The target is a winged helix-turn-helix transcriptional regulator from a Nitrospirota bacterium, possibly a single domain of it.

Target sequence: MKLFSDTTRLRVMMVLARKELCVCQIMGVLGISQPLVSRNLAMLNDAGLIDERKEGKLVFYSLNKGLPEAQKKTIELLQEMTEDDKTFSDDLKSLRECEEFQQKAGKCDMNTFKEFMSMKSKKIPVACKMEV

Starting minibinder: PEEEEFPEEVKEMFLFLAEIFELDGEASPEEIIELLELFARYLVKRYGDEEEEKLIPKVKRDVIEEYILPN

This is the structural model for those sequences.
């Protein structure tokens, strides 16, 4: 499905539907830049689709738990549709790898993210700030 | 009463889906229509009765004509 793989916002939504994540984790899982992640999070937030939760200096994002029923059903169906899509299944595999790496490291921070990206042989974005 | 709610719920689902892709700004109307067609097939599969199966394509078409291709 070329359309699904070209839709960064949907990819962000699908990983957030599975787990609460900070910006650096989303960057690493999807392999996209911080500005692109931040733009999509801002758009999702403006649309009322995600929640922010601040814990110390970290900001965590998740899908809004109070979405109208039609929107919840749409997201659930999108999860089914993306199970068969290579891009989304690769994202979920990457999410599992990120979770396993974070468990071993015991932290969500920039050093852990850089190490994760080195393992995946992906470029490391220049600036992933503390509000990750 | 539930059958009358179903068409409106399906309409809301299609509009929400279109909104998600329109917010990104990179999806063309044609790409959004293709997504709605794929989504409709999953809706039919999940909700599966004969009346709903016929209704879903009609609601999709109305959404496309009113909101995706307004001209």
């Amino acid at each position: 499905m070329k359309l699904f793989s070209d839709t960064t916002r949907l990819r962000v939504m699908m990983v957030l539907a599975r787990k609460e994540l900070c910006v650096c984790q989303i960057m690493g899982v999807l392999g996209i830049s911080q500005p692109l992640v931040s733009r999509n999070l801002a758009m999702l937030n403006d649309a009322g689709l995600i929640d922010e939760r601040k814990e110390g200096k970290l900001v965590f994002y998740s899908l809004n738990k109070g979405l109208p029923e039609a929107q919840k059903k749409t997201i659930e169906l999108l999860q089914e549709m993306t199970e068969d899509d290579k891009t989304f299944s690769d994202d979920l595999k990457s999410l599992r790898e990120c979770e396993e790496f974070q468990q071993k490291a015991g932290k969500c921070d920039m050093n852990t993210f850089k190490e994760f990206m080195s393992m995946k042989s992906k470029k490391i974005p220049v600036a992933c700030k503390m509000e990750v | 009463p539930e059958e009358e709610e179903f068409p409106e719920e399906v309409k809301e689902m299609f509009l929400f889906l279109a909104e998600i892709f329109e917010l990104d700004g990179e999806a063309s109307p044609e790409e959004i229509i293709e997504l709605l067609e794929l989504f409709a097939r999953y809706l039919v599969k999940r909700y599966g009765d004969e009346e709903e199966e016929k209704l879903i394509p009609k609601v999709k078409r109305d959404v496309i004509e009113e909101y995706i291709l307004p001209n």

Nothing here was measured at the bench: every structure and outcome is a computational prediction.

## Mutant 1

The binder takes F16→L in helix 1, with Y42→R and Y47→F in helix 2. F16 rests against target L49, Q71, T74 and I75, Y42 against target E80 and M81, and Y47 grazes target K73. The mutant underperforms the starting design in silico. L16 keeps the same partners, R42 lies on target L77 and M81, and F47 meets K73. The binder shifts, and its E9 loses a salt bridge to K73. Lost aromatic bulk may matter, but no swap is isolated.

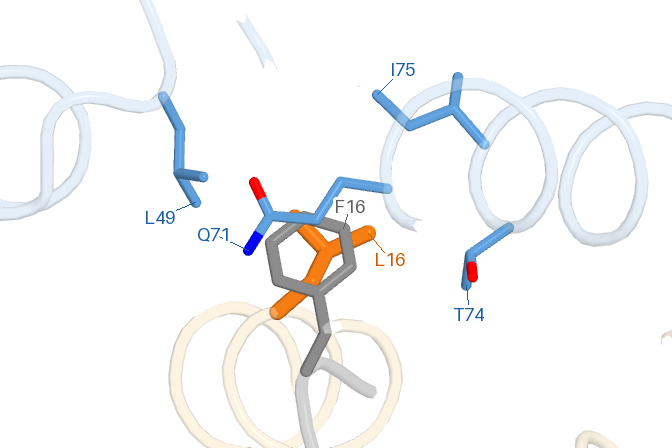
F16→L beside target L49, Q71, T74 and I75, with the old side chain gray, the new one orange and target residues blue. Here and below, any dashes link polar atoms that lie close in one sampled model; the text counts only contacts that most of the models share.

## Mutant 2

M13→H replaces a helix 1 methionine that contacts target A70 and K73. The swap is predicted to destabilize the complex severely. No reliable binding mode emerges, perhaps because a rigid, polar ring fits poorly where a flexible, nonpolar chain lay.

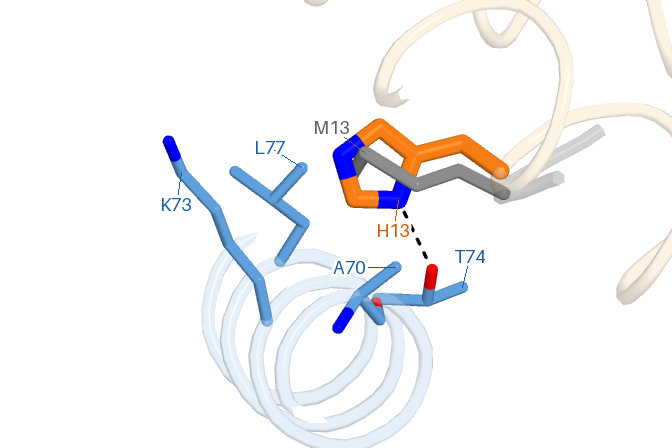
M13→H with target A70, K73, T74 and L77.

## Mutant 3

E12→Q and F16→Y alter helix 1, and L23→A the following loop. E12 brushes target A70, F16 occupies the patch around target L49 and I75, and L23 leans on target R9. This is expected to be a far weaker binder, and its placement is uncertain. Burying a tyrosine hydroxyl or shortening the loop side chain could each be costly.

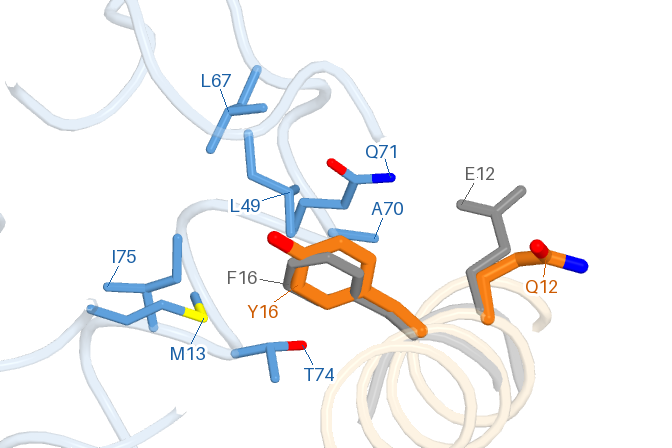
F16→Y and E12→Q, overlaid on the earlier pose, near target L49, A70, Q71, T74 and I75.

## Mutant 4

L23→M changes only the loop residue lying against target R9. It outperforms the starting design in silico and becomes the current lead. M23 still touches R9, so the contacts leave the gain unexplained, though an unbranched chain may settle more easily along the arginine.

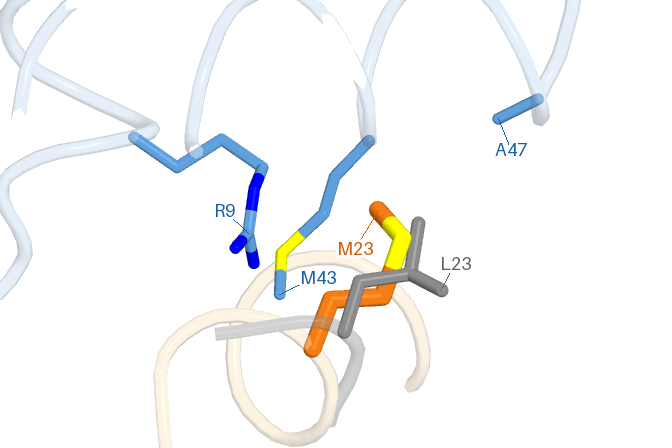
L23→M with target R9, M43 and A47.

## Mutant 5

M13→H is combined with F39→L and Y42→Q in helix 2. Binder M13 contacts target A70 and K73, F39 covers target T74, L77 and M81, and Y42 meets target E80 and M81. The set is computed to be highly unfavorable against the current lead, with no dependable pose. Histidine alone did as much in mutant 2, so little can be said about the other swaps.

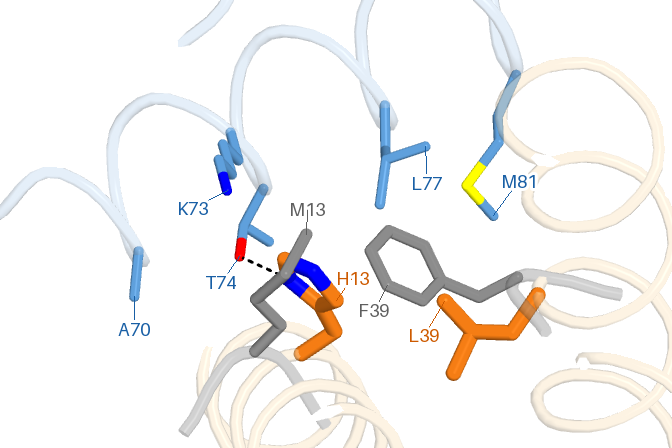
M13→H and F39→L with target A70, K73, T74, L77 and M81.

## Mutant 6

Helix 1 takes E9→D and E12→A, and helix 2 takes L43→M. E9 touches target A70 and forms a salt bridge with K73, E12 also touches A70, and L43 contacts target L77. The combination is predicted to be very damaging, leaving the binder's position unresolved. Shortening both glutamates may remove support around A70 and K73.

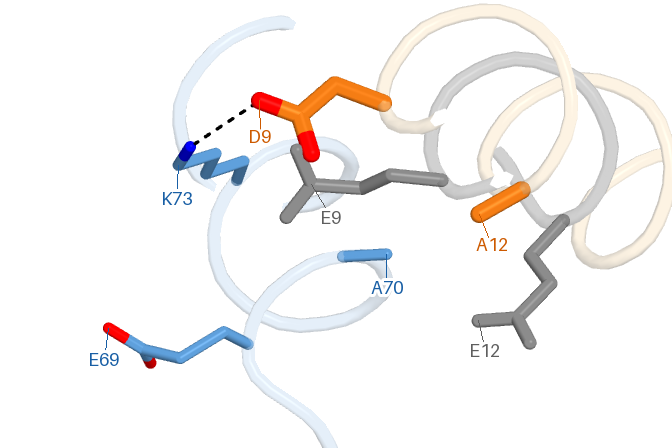
E9→D and E12→A with target E69, A70 and K73.

## Mutant 7

M13→F puts a nonpolar ring in place of the methionine beside target A70 and K73. The result underperforms the current lead by a wide margin in silico. F13 contacts target T74 instead, and the binder moves: its E19 gains a salt bridge to target R9, while its E9 loses A70 and K73. Taken with the histidine result, this suggests that the site suits a slender, flexible chain better than a ring.

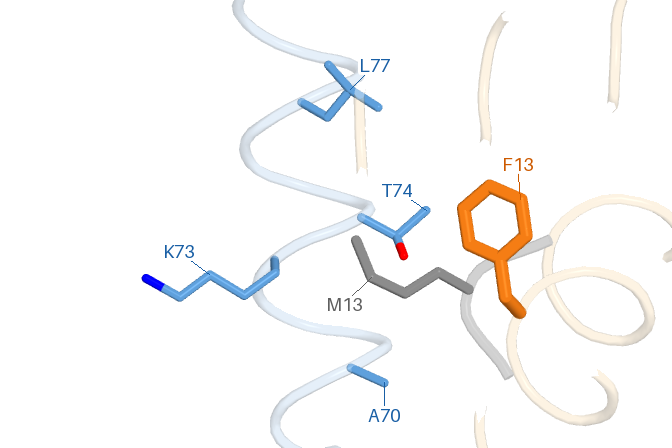
M13→F with target A70, K73, T74 and L77.

## Mutant 8

I20→A trims a helix 1 residue that touches the target's M13 and makes a backbone hydrogen bond to target R9. A weaker binder is expected. A20 keeps the hydrogen bond but no longer reaches M13, so lost hydrophobic contact is the likely cost.

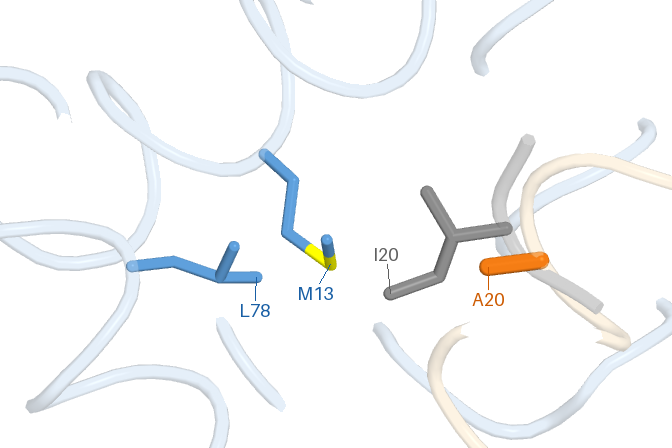
I20→A with target M13 and L78.

## Mutant 9

K45→Y changes a helix 2 residue with no lasting target contact. The swap is predicted to be tolerated, with essentially no change, and is not kept. Y45 also stays off the target. Binder Y42 gains a hydrogen bond to target E80, while binder L17 loses target T74 and binder R46 loses its salt bridge to target E76, changes that may offset one another.

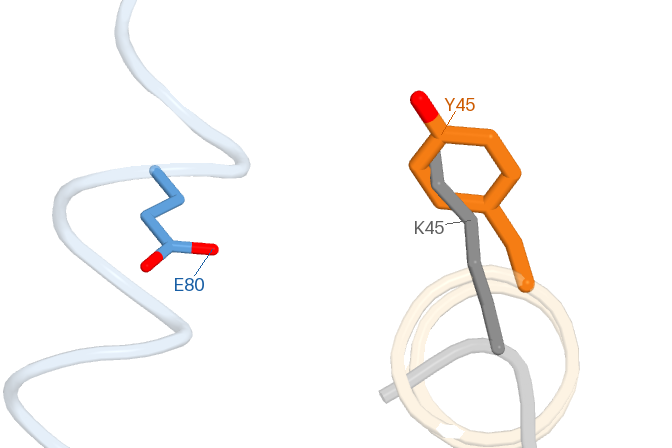
K45→Y with target E80.

## Mutant 10

E9→F in helix 1 comes with L38→E and L43→M in helix 2. E9 contacts target A70 and pairs with K73, L38 lies on target F4 and M81, and L43 on target L77. Together they are predicted to stabilize the complex, and all three join M23 in the current lead.

F9 spreads over target E69, A70 and K73, E38 meets target M1, and binder M43 only grazes L77. Elsewhere, binder M13 reaches target L77, F39 reaches target L78, and D24 forms a salt bridge with target R39. A ring over alanine and the nonpolar stems of the charged residues may outweigh the lost K73 salt bridge, although the credit cannot be divided.

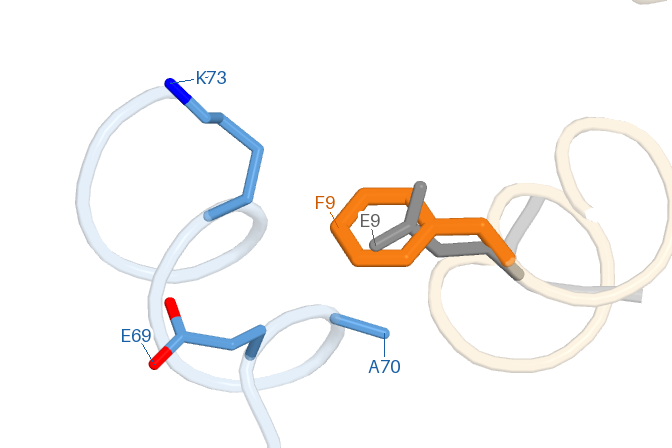
E9→F with target E69, A70 and K73.

## Mutant 11

The swaps are F9→W, M23→L and F39→L. In the current lead, F9 covers target E69, A70 and K73, M23 touches target R9, M43 and A47, and F39 contacts target T74, L77, L78 and M81. The mutant is expected to bind far more weakly, and no trustworthy complex forms. Tryptophan may be too large, and M23→L undoes an earlier gain.

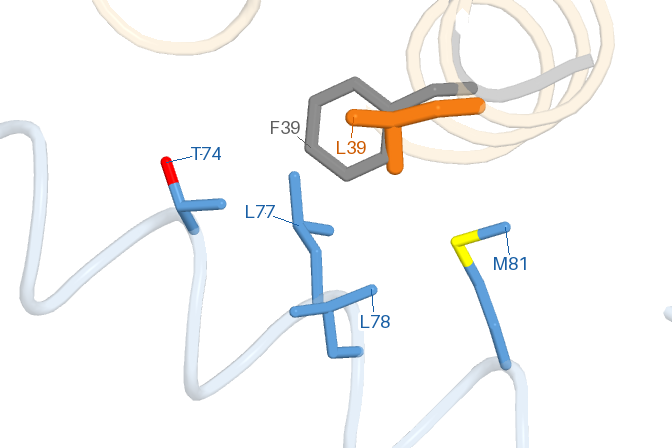
F39→L with target T74, L77, L78 and M81.

## Mutant 12

F21→Q at the end of helix 1 accompanies E31→Y and R46→Y in helix 2. F21 rests on target F4 and T7, E31 touches target L3, and R46 pairs with target E80. These swaps are computed to be strongly unfavorable, giving no settled pose. A polar amide on a largely nonpolar patch and the removal of a salt bridge are both plausible causes.

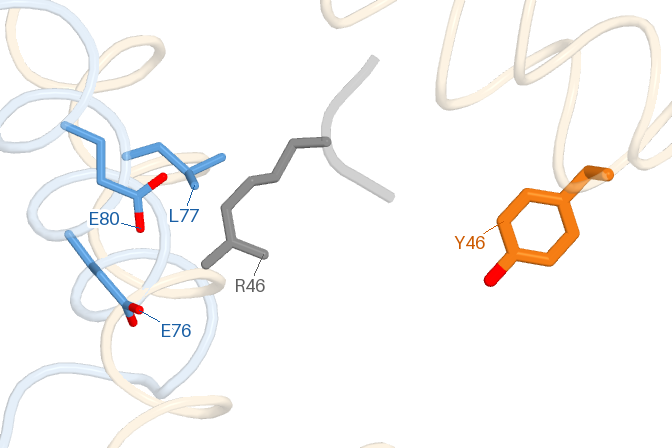
R46→Y, overlaid on the earlier pose, with target E76, L77 and E80.

## Mutant 13

The binder receives F21→W, F39→H and M43→N. F21 contacts target F4 and T7, F39 sits on the target helix from T74 to M81, and M43 skims target L77. Severe destabilization is predicted, and the binder cannot be placed reliably. Tryptophan may crowd its site, while histidine and asparagine would bring polar groups to a greasy surface.

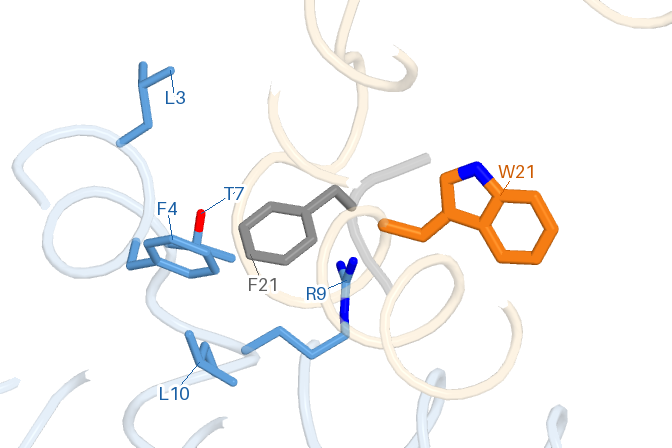
F21→W, overlaid on the earlier pose, with target L3, F4, T7, R9 and L10.

## Mutant 14

F16→M and L17→I in helix 1 are joined by Y47→R in helix 2. F16 fills the patch around target L49 and I75, L17 touches target L78, and Y47 touches target L77. In silico, the mutant badly underperforms the current lead and lacks a credible pose. Both helix 1 swaps stay hydrophobic, which hints that shape matters, though the new arginine could also be responsible.

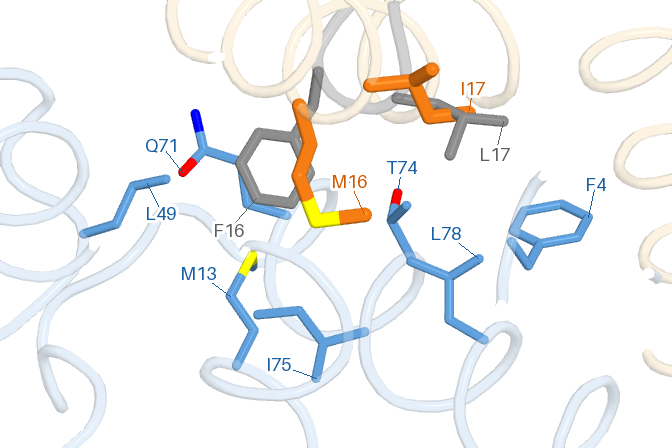
F16→M and L17→I, overlaid on the earlier pose, near target F4, M13, L49, I75 and L78.

## Mutant 15

F16→E, M23→V and F39→Q replace the residues facing, respectively, the target's L49 and I75 patch, its R9, M43 and A47, and its helix around L77. The prediction is that they are highly damaging, with no convincing binding mode. Burying a carboxylate and an amide against nonpolar surfaces is probably expensive, and valine has less reach than methionine.

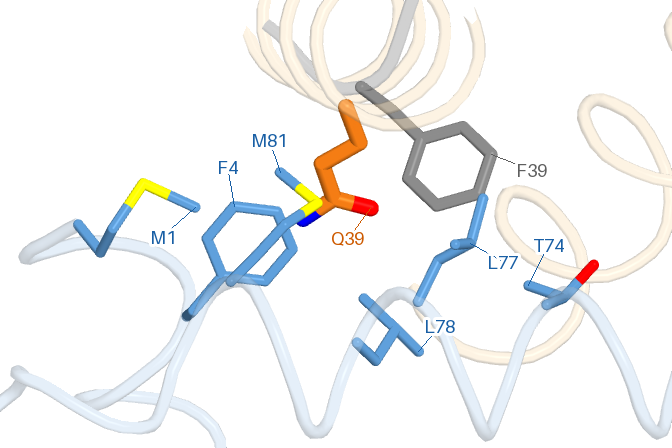
F39→Q with target M1, F4, T74, L77, L78 and M81.

## Mutant 16

F21→M and F39→L come with P57→R in helix 3. F21 contacts target F4 and T7, F39 contacts target T74, L77, L78 and M81, and P57 makes no persistent contact. The set is predicted to be advantageous and becomes the current lead.

M21 lies on target T7 and L10, L39 touches only target L77, and R57 stays off the target. Binder E26 now contacts target T7 and hydrogen-bonds to the backbone of R9, while binder D24 loses a salt bridge to R9. Smaller side chains may let the loop reseat, and removing proline may steady helix 3, but neither effect is isolated. F39→L also appeared in mutants 5 and 11, so its partners or the surrounding sequence probably explain those losses.

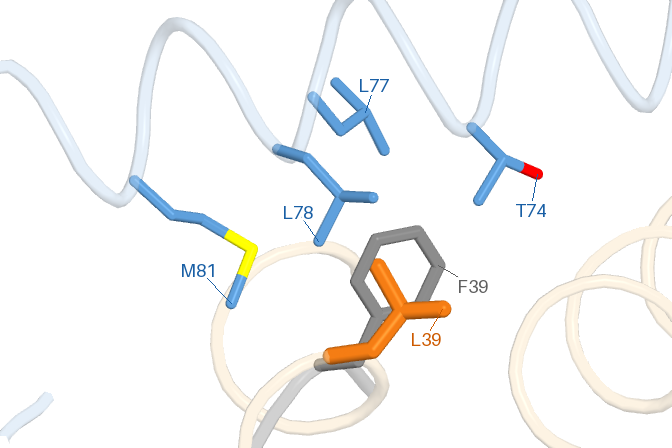
F39→L with target T74, L77, L78 and M81.

## The final design

Mutant 16 is the best overall, carrying E9→F, F21→M, L23→M, L38→E, F39→L, L43→M and P57→R. It is expected to be a much stronger binder than the starting design, and its interface is modelled with confidence.

Final sequence: PEEEEFPEFVKEMFLFLAEIMEMDGEASPEEIIELLEELARYMVKRYGDEEEEKLIRKVKRDVIEEYILPN

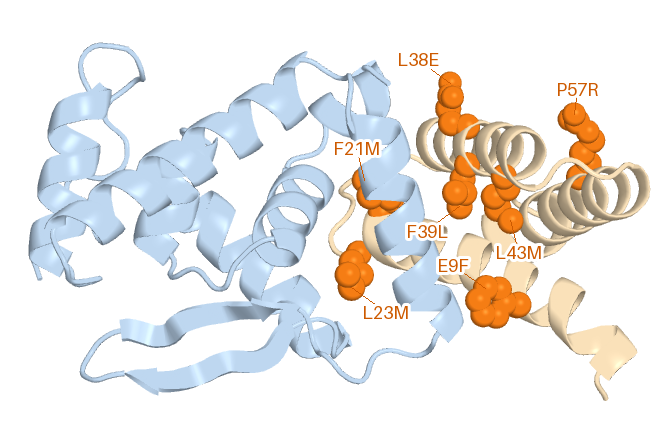
The final complex, with the target pale blue, the binder pale orange and side chains changed from the start as orange spheres.

## What the target wants

The predictions favor a nonpolar face on binder helix 1: F9 over target E69, A70 and K73, a flexible M13 along the target's A70 to L77 stretch, and I20 against the target's M13. F16 is best kept on target L49 and I75, although its replacements were only tested alongside other swaps.

Where helix 1 turns into the loop, they favor methionines: M21 on target T7 and L10, and M23 on target M43 and A47. Acidic loop residues complement the nearby arginines, binder D24 pairing with target R39 and binder E26 with target R9. In helix 2, the favored design sets L35 on target L3 and F4 and gathers L39, Y42 and M43 around target L77, with Y42 and R46 engaging target E80.

Single swaps argue against histidine or phenylalanine at binder position 13 and alanine at 20. More tentatively, since the evidence comes from combined swaps, the predictions disfavor tryptophan at 9 or 21 and polar side chains at 16, 21 or 39.